Client: The target is a copper(I)-binding protein from Oceanospirillaceae: MKRALATLTTLLLASSLQAADVDVVEPYARATAPGQMNSAAFMQLTNKGDATRLTGASSSAAEVVELHTHQHDQGVMRMRQVEAIDLPANETTTLAPGGLHIMLIGLPQPLAAGSSIELNLEFEDGDTRTLQVPVQMVMPGGMSHGNNSHNMQN

The starting minibinder is: SREEIARYFREVRIKYYRLIWEQFQGQPPDSEEARRLIGELYKEFLRSENRLRRQYEREGRVPTEEERRRIERFFERMIERYRRRLERL

Predicted structure:
């Protein structure tokens, strides 16, 4: 009796109160091609509270989940694991193809478009957030549709 | 021990899955042929890792330092073969 009540209280605290100031907007995961054993998840993180950091993630859909970025190093684009992603107060931080992302390493099952995976986010102060993340086909060259048509400015 | 063998080969899988992602999939050549070759790389890697792990499990021992270096060179060469094939697309 007492343990069942404590379990319900713990679930309420973990699910709603500690992550209320960071909104996860449009989360999705990349569908895999046949044979691929890795993928990535993307989202926007809108922080309506004090500055914090995304410090980790996990998912039963992958053996290991890491935070990654593309980093420009001496003229070469390299992907690199990061320990945390800064979430400045009152800003939206974007995790998108070609930038910051959540890497899903070692998929026991392919990620099929139209399915969903569970993704758990961990924040700096031990706060957590559980997401249901739809799996989608990621559009190739998604930035070619921007308003900045290239008037030979590069 | 068996746990040590499993731990070592898990580290190998994670290391090389990460390397494949960083070198081939974090970049946008997005041709169907390129995706097919990357899929074949994952399959060849997994088959080879599985075969090696079962060999050490049957022998009941972890790879020695010299054997670990040979395993790493083996997978590095595999990945390099696929890189060359992809560059020719």
């Amino acid at each position: 009796m007492k343990r069942a009540l404590a379990t319900l209280t713990t679930l309420l605290l973990a699910s709603s109160l500690q992550a209320a100031d960071v909104d996860v907007v449009e989360p999705y995961a990349r569908a895999t091609a046949p044979g691929q054993m890795n993928s990535a998840a993307f989202m926007q993180l809108t922080n309506k509270g004090d500055a914090t950091r995304l410090t980790g993630a996990s998912s039963s859909a992958a053996e290991v989940v890491e935070l990654h970025t593309h980093q420009h190093d001496q003229g070469v684009m390299r992907m690199r694991q990061v320990e945390a992603i800064d979430l400045p107060a009152n800003e939206t931080t974007t995790l998108a193809p070609g930038g910051l992302h959540i890497m899903l390493i070692g998929l026991p099952q392919p990620l099929a478009a139209g399915s969903s995976i569970e993704l758990n986010l961990e924040f700096e102060d031990g706060d957590t957030r559980t997401l249901q993340v739809p799996v989608q086909m990621v559009m190739p060259g998604g930035m070619s549709h921007g308003n900045n048509s290239h008037n030979m400015q590069n | 021990s068996r746990e040590e063998i499993a731990r070592y080969f898990r580290e190998v899988r994670i290391k090389y899955y990460r390397l494949i992602w960083e070198q081939f999939q974090g970049q946008p050549p997005d041709s169907e042929e390129a995706r097919r070759l990357i899929g074949e790389l994952y399959k060849e890697f997994l088959r080879s890792e599985n075969r090696l792990r079962r060999q050490y499990e049957r022998e009941g021992r972890v790879p020695t330092e010299e054997e670990r270096r040979r395993i790493e060179r083996f997978f590095e060469r595999m990945i390099e073969r696929y890189r060359r094939r992809l560059e020719r697309l």

Consultant: All structures and binding effects here are computed predictions, not experimental findings.

Client: Does the binder gain or lose affinity with E49N?

Consultant: It gains predicted affinity, and this mutant becomes the working design. Neither Glu49 nor Asn49, on helix 2, keeps steady contact with the target, so the contacts don't explain the gain.

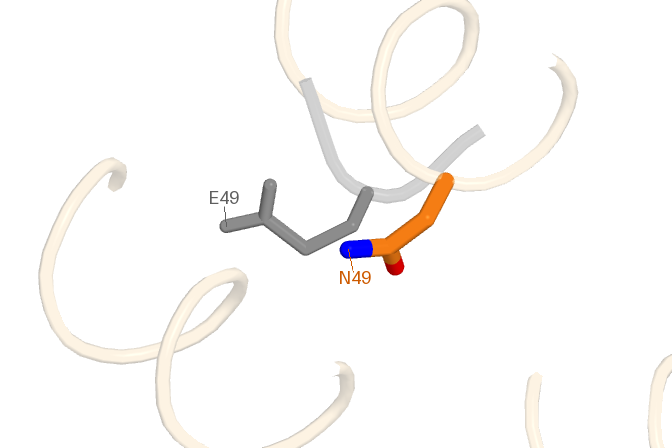
E49N, with the old side chain gray and the new one orange; target residues, blue elsewhere, are too distant to appear. These views use one predicted model apiece and draw its polar contacts as dashes; the text follows the consensus of the predictions, so the two can differ.

Client: Does G39V bind less well than that working design?

Consultant: Yes, it is predicted to. Gly39 on helix 2 just grazes the target's Pro34–Gln36 loop. Valine presses against target Gly35, and although contacts form elsewhere, binder Gln25 loses its hydrogen bond to target Gln36. Glycine stays.

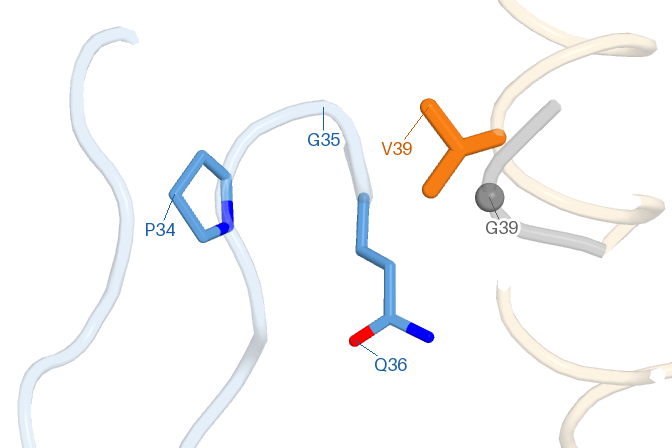
G39V beside target Pro34, Gly35 and Gln36.

Client: Y42L: good idea or bad idea for binding?

Consultant: Bad idea; predicted binding drops sharply. Tyr42 on helix 2 lies along target Gly35 through Asn38 and hydrogen-bonds to Asn38. Leucine has neither the ring nor the hydroxyl, and the mutant cannot be placed reliably.

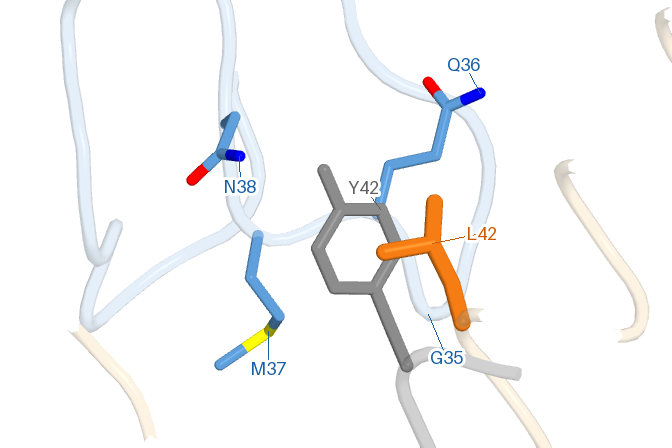
Y42L with target Gly35 through Asn38.

Client: Does E22I make the binder less sticky?

Consultant: No, it is predicted to be stickier, and the substitution is kept. Glu22 on helix 1 rests against target Met79, while isoleucine reaches His68 too. An uncharged side chain may suit this patch better.

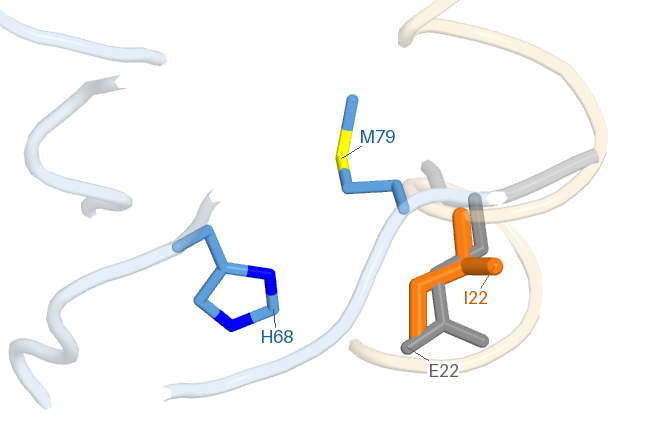
E22I with target His68 and Met79.

Client: Does R18P gain or lose affinity?

Consultant: It loses a great deal of predicted affinity. Arg18 on helix 1 forms a salt bridge with target Glu66 and leans on Ile105. Proline removes the charge and probably distorts the helix; no dependable pose emerges.

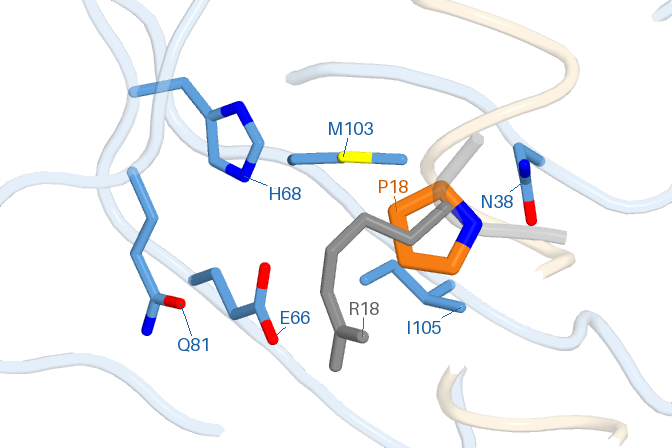
R18P laid onto the earlier design's pose, near target Glu66, His68 and Ile105.

Client: Does G39V with L41A bind less well?

Consultant: Yes, modelled binding weakens. Val39 again meets target Gly35, while binder Tyr42 loses that contact and Gln25 loses its hydrogen bond. Position 41 on helix 2 has no steady target contact either way. Valine's earlier result makes it the likelier cause.

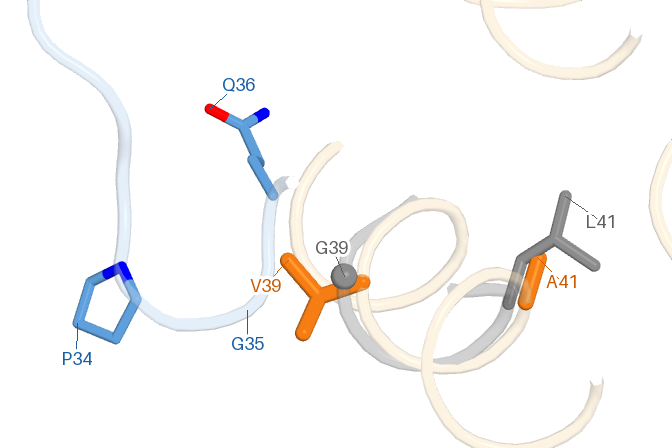
G39V and L41A with target Pro34, Gly35 and Gln36.

Client: Is G26E with M78L a good idea or a bad one?

Consultant: Neither; predicted binding holds about steady, and the pair isn't kept. Gly26, in a binder loop, skims target His70 and Met79. Glutamate rests on Met79 and makes a backbone hydrogen bond to target Arg30. Position 78 on helix 3 stays off the interface, and contacts gained and lost elsewhere may cancel.

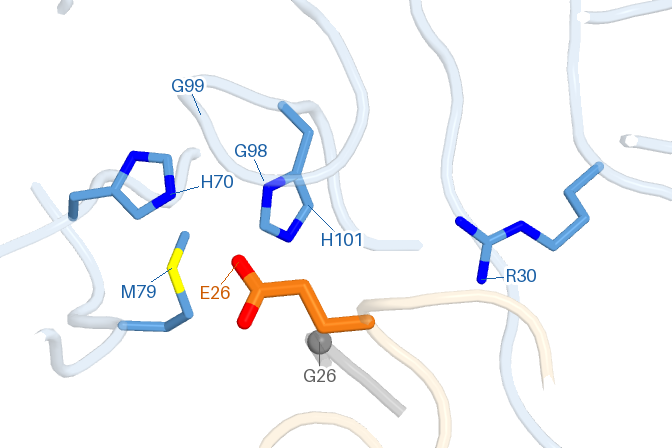
G26E near target Arg30, His70 and Met79.

Client: Is the binder less sticky with R35N and Y42L?

Consultant: Yes, far less, by prediction. On helix 2, Asn35 keeps arginine's contact with target Ala33 and adds a backbone hydrogen bond to Gln36. Leu42 retains only Gln36 of tyrosine's partners, losing the Asn38 hydrogen bond. Given its effect alone, Y42L probably accounts for much of this.

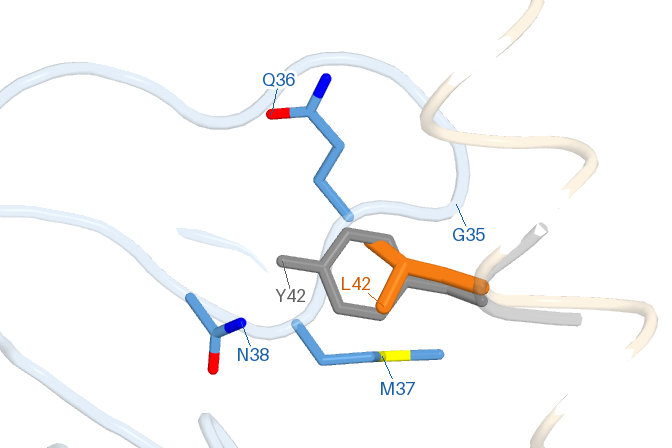
Y42L in the double mutant, with target Gly35 through Asn38.

Client: Does Y17I gain or lose affinity?

Consultant: The computed loss is large. Tyr17 on helix 1 nestles against target Met37, Ile105 and Gly106, with a backbone hydrogen bond to Asn38. The mutant has no trustworthy pose; the shorter, branched isoleucine presumably cannot span that surface.

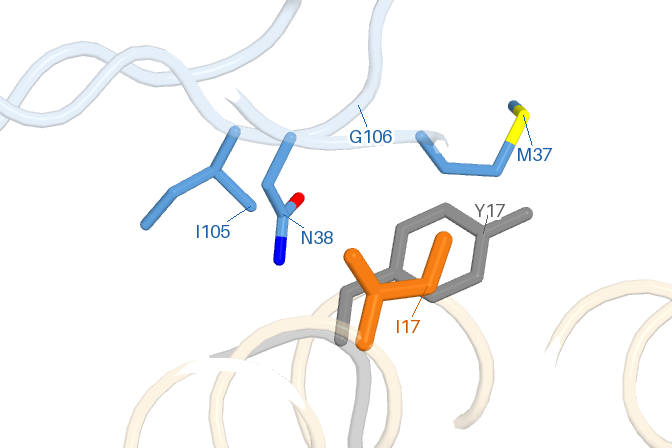
Y17I with target Met37, Asn38, Ile105 and Gly106.

Client: Does I22E with Q25M bind less well?

Consultant: Yes, it is expected to. Glu22 only brushes target His68 and Met79, where isoleucine sits snugly. Met25, also on helix 1, gives up glutamine's hydrogen bond to target Gln36, and the binder shifts. Either substitution could be responsible.

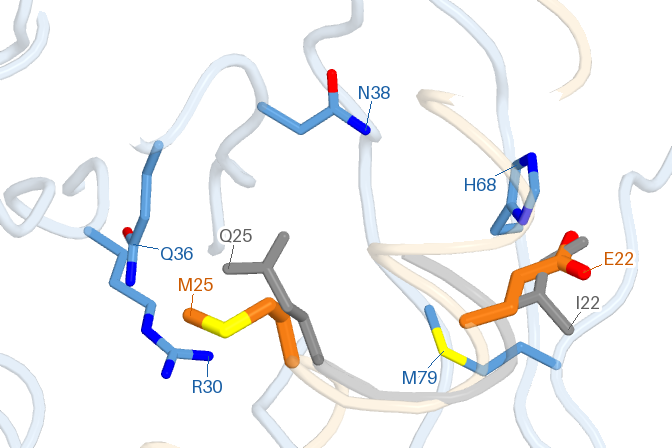
I22E and Q25M near target Gln36, His68 and Met79.

Client: R18N with W21F: good or bad for binding?

Consultant: Bad; predicted binding falls steeply, with no reliable placement. Trp21 on helix 1 contacts target Asn38, Ser39, Ala40, Met79 and Met103 and hydrogen-bonds to His101. Phenylalanine is smaller and cannot donate that bond, while asparagine cannot replace Arg18's salt bridge. Their separate effects are unknown.

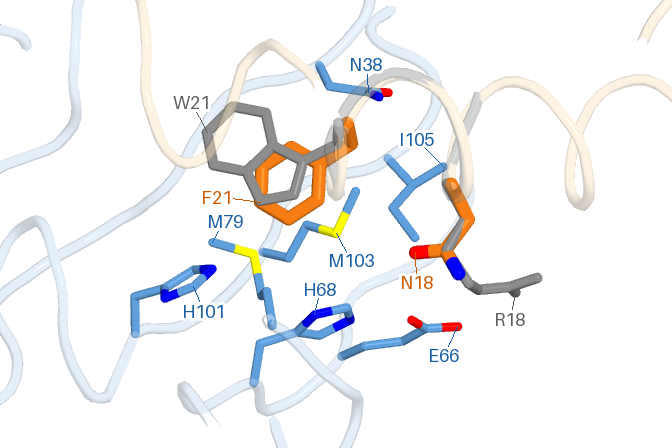
R18N and W21F laid onto the earlier design's pose, near target Glu66, Met79, His101 and Met103.

Client: Does R35E make the binder less sticky?

Consultant: No, modelled binding strengthens, and it joins the working design. Arg35 touches target Ala33, whereas glutamate makes hydrogen bonds to target Gln36, including through the backbone. The pose shifts, bringing binder Pro28 against target Pro97 and binder Lys43 against target Gly35. The new bonds and seating may both help.

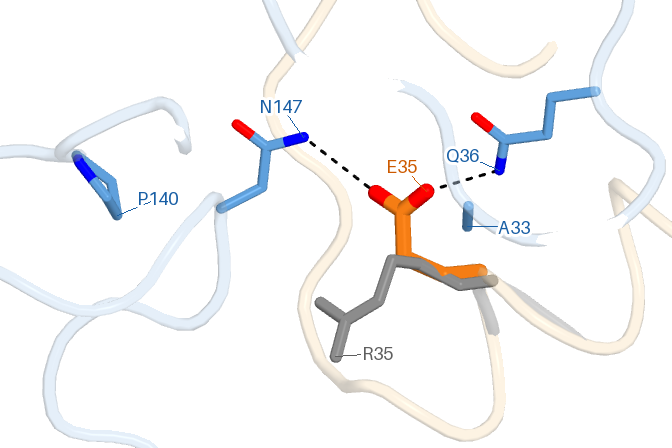
R35E near target Ala33, Gln36 and Pro140.

Client: Do L19R and D30R together gain or lose affinity?

Consultant: They gain predicted affinity, and both are kept. Position 19 on helix 1 has no steady target contact either way. The binder's loop residue Arg30 grazes target Pro140, unlike aspartate, and binder Pro28 picks up target Gly142. These small changes don't clearly explain the gain or single out either substitution.

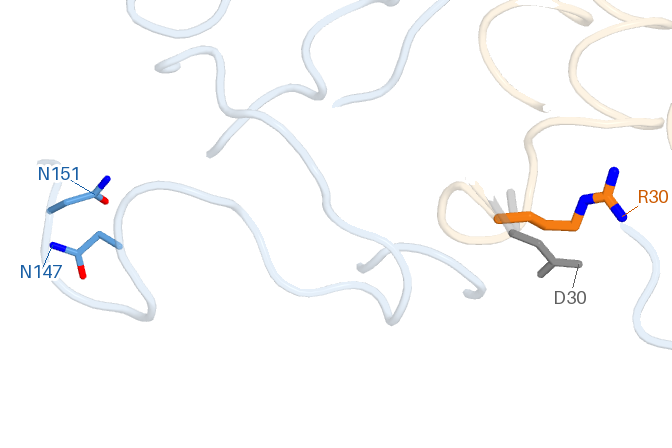
D30R with target Asn147 and Asn151.

Client: Does Q25N with P29M bind less well?

Consultant: Yes, computed binding is weaker. Loop residue Pro29 lies against target Arg30, Val138 and Met139, and methionine adds Pro140. But the shorter Asn25 loses the hydrogen bond to target Gln36, and binder Gly26 loses its backbone bond to target Gly98. Shorter reach or a looser loop could be at fault.

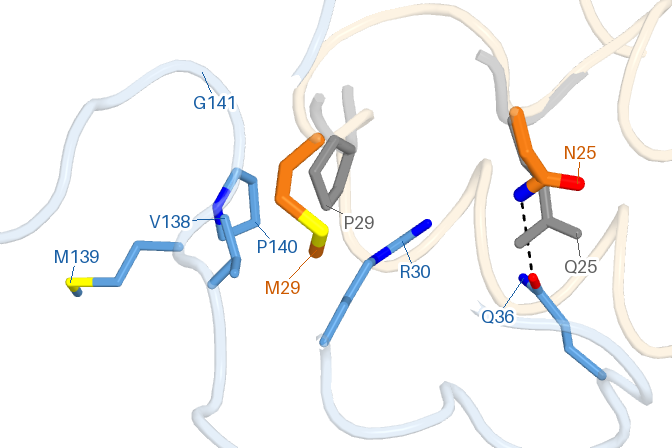
Q25N and P29M near target Arg30, Gln36, Val138 and Met139.

Client: Is G39V a good or bad idea in the current working design?

Consultant: Bad; here the predicted drop is large. Valine pushes against target Gly35 and Gln36, which glycine only skims. Binder Pro28 loses target Pro97 and Gly142, and Pro29 loses target Arg30, suggesting that the bulk disturbs the binder's seating.

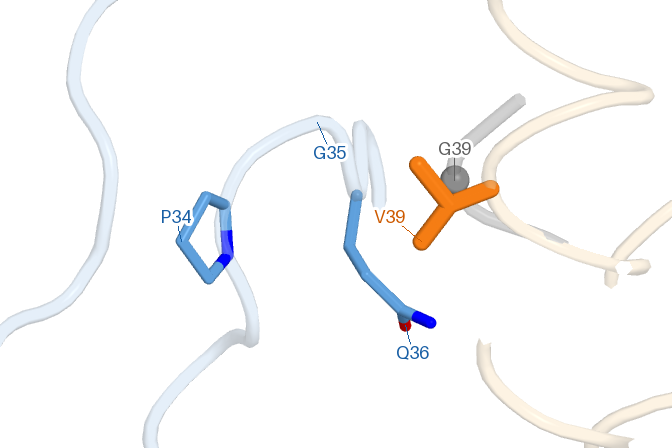
G39V with target Pro34, Gly35 and Gln36.

Client: Is the binder less sticky with G39A?

Consultant: Yes, predicted to be much less so. Alanine sits against target Gly35, while binder Lys43 loses that contact and Trp21 loses target Met79. Even a methyl group seems too much this close to the target's loop.

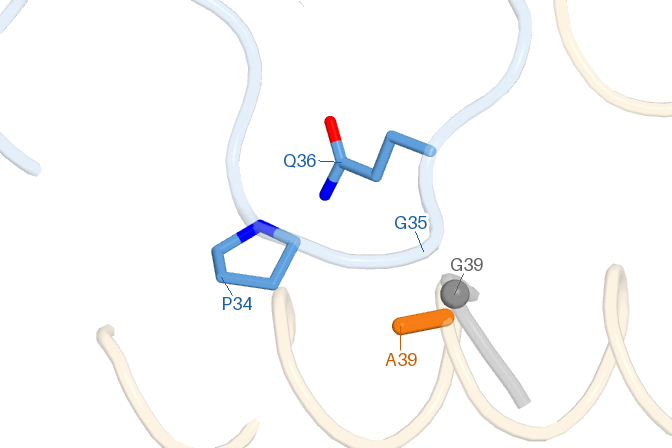
G39A with target Pro34, Gly35 and Gln36.

Client: Does I22N gain or lose affinity?

Consultant: Neither, by prediction, so isoleucine stays. Asparagine keeps target Met79 but lets go of His68 at no apparent cost. The earlier gain here may therefore owe more to removing glutamate's charge than to hydrophobic packing.

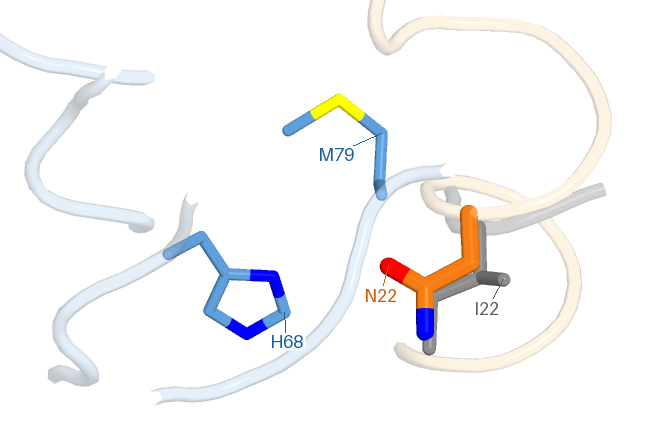
I22N with target His68 and Met79.

Client: Does R13H bind less well?

Consultant: Yes, predicted binding is far weaker, so arginine stays. Arg13 on helix 1 forms a salt bridge with target Glu63. The shorter, mostly neutral histidine makes only a hydrogen bond there, and binder Pro28 loses target Pro97. Charge and reach probably matter.

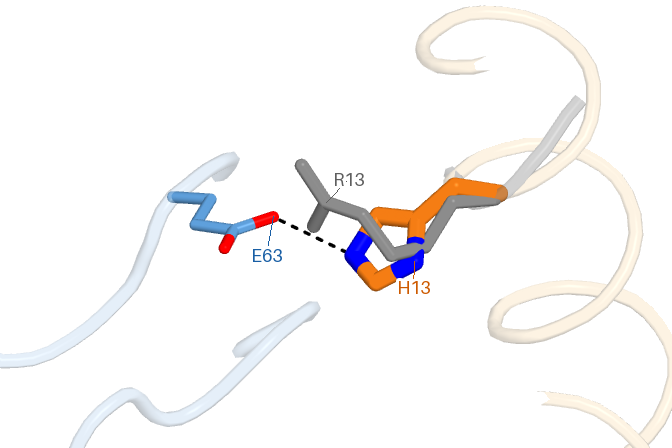
R13H with target Glu63.

Client: Which design comes out best?

Consultant: The one carrying L19R, E22I, D30R, R35E and E49N, with a confidently modelled interface and far better predicted binding than the start: SREEIARYFREVRIKYYRRIWIQFQGQPPRSEEAERLIGELYKEFLRSNNRLRRQYEREGRVPTEEERRRIERFFERMIERYRRRLERL

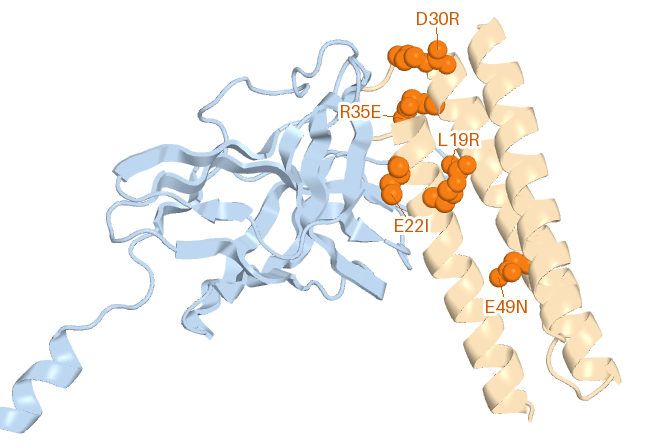
The final complex, with the target pale blue, the binder pale orange and side chains that differ from the start as orange spheres.

Client: What does this target want from a binder?

Consultant: The predictions favor large aromatics at binder positions 17, 21 and 42. Tyr17 and Tyr42 combine broad packing with hydrogen bonds to target Asn38, and the aliphatic replacements fare very poorly. Trp21 covers the surface around target Met79 and Met103, though no mutant isolates its contribution. Beside these, Arg13 and Arg18 supply long, positive side chains for target Glu63 and Glu66.

They also favor an uncharged residue at binder position 22, isoleucine or asparagine, and glutamate at 35, which bonds to target Gln36 and, in the final complex, forms a salt bridge with target Arg30. Binder Gln25 and Pro29 look worth keeping, on evidence from paired substitutions only. Asn49 and the Arg19–Arg30 pair help for unclear reasons.

The things to avoid, by these predictions, are proline at binder position 18, losing either interface tyrosine, removing the charge at 13, and adding bulk at 39, where glycine appears to leave room for the target's Pro34–Gln36 loop.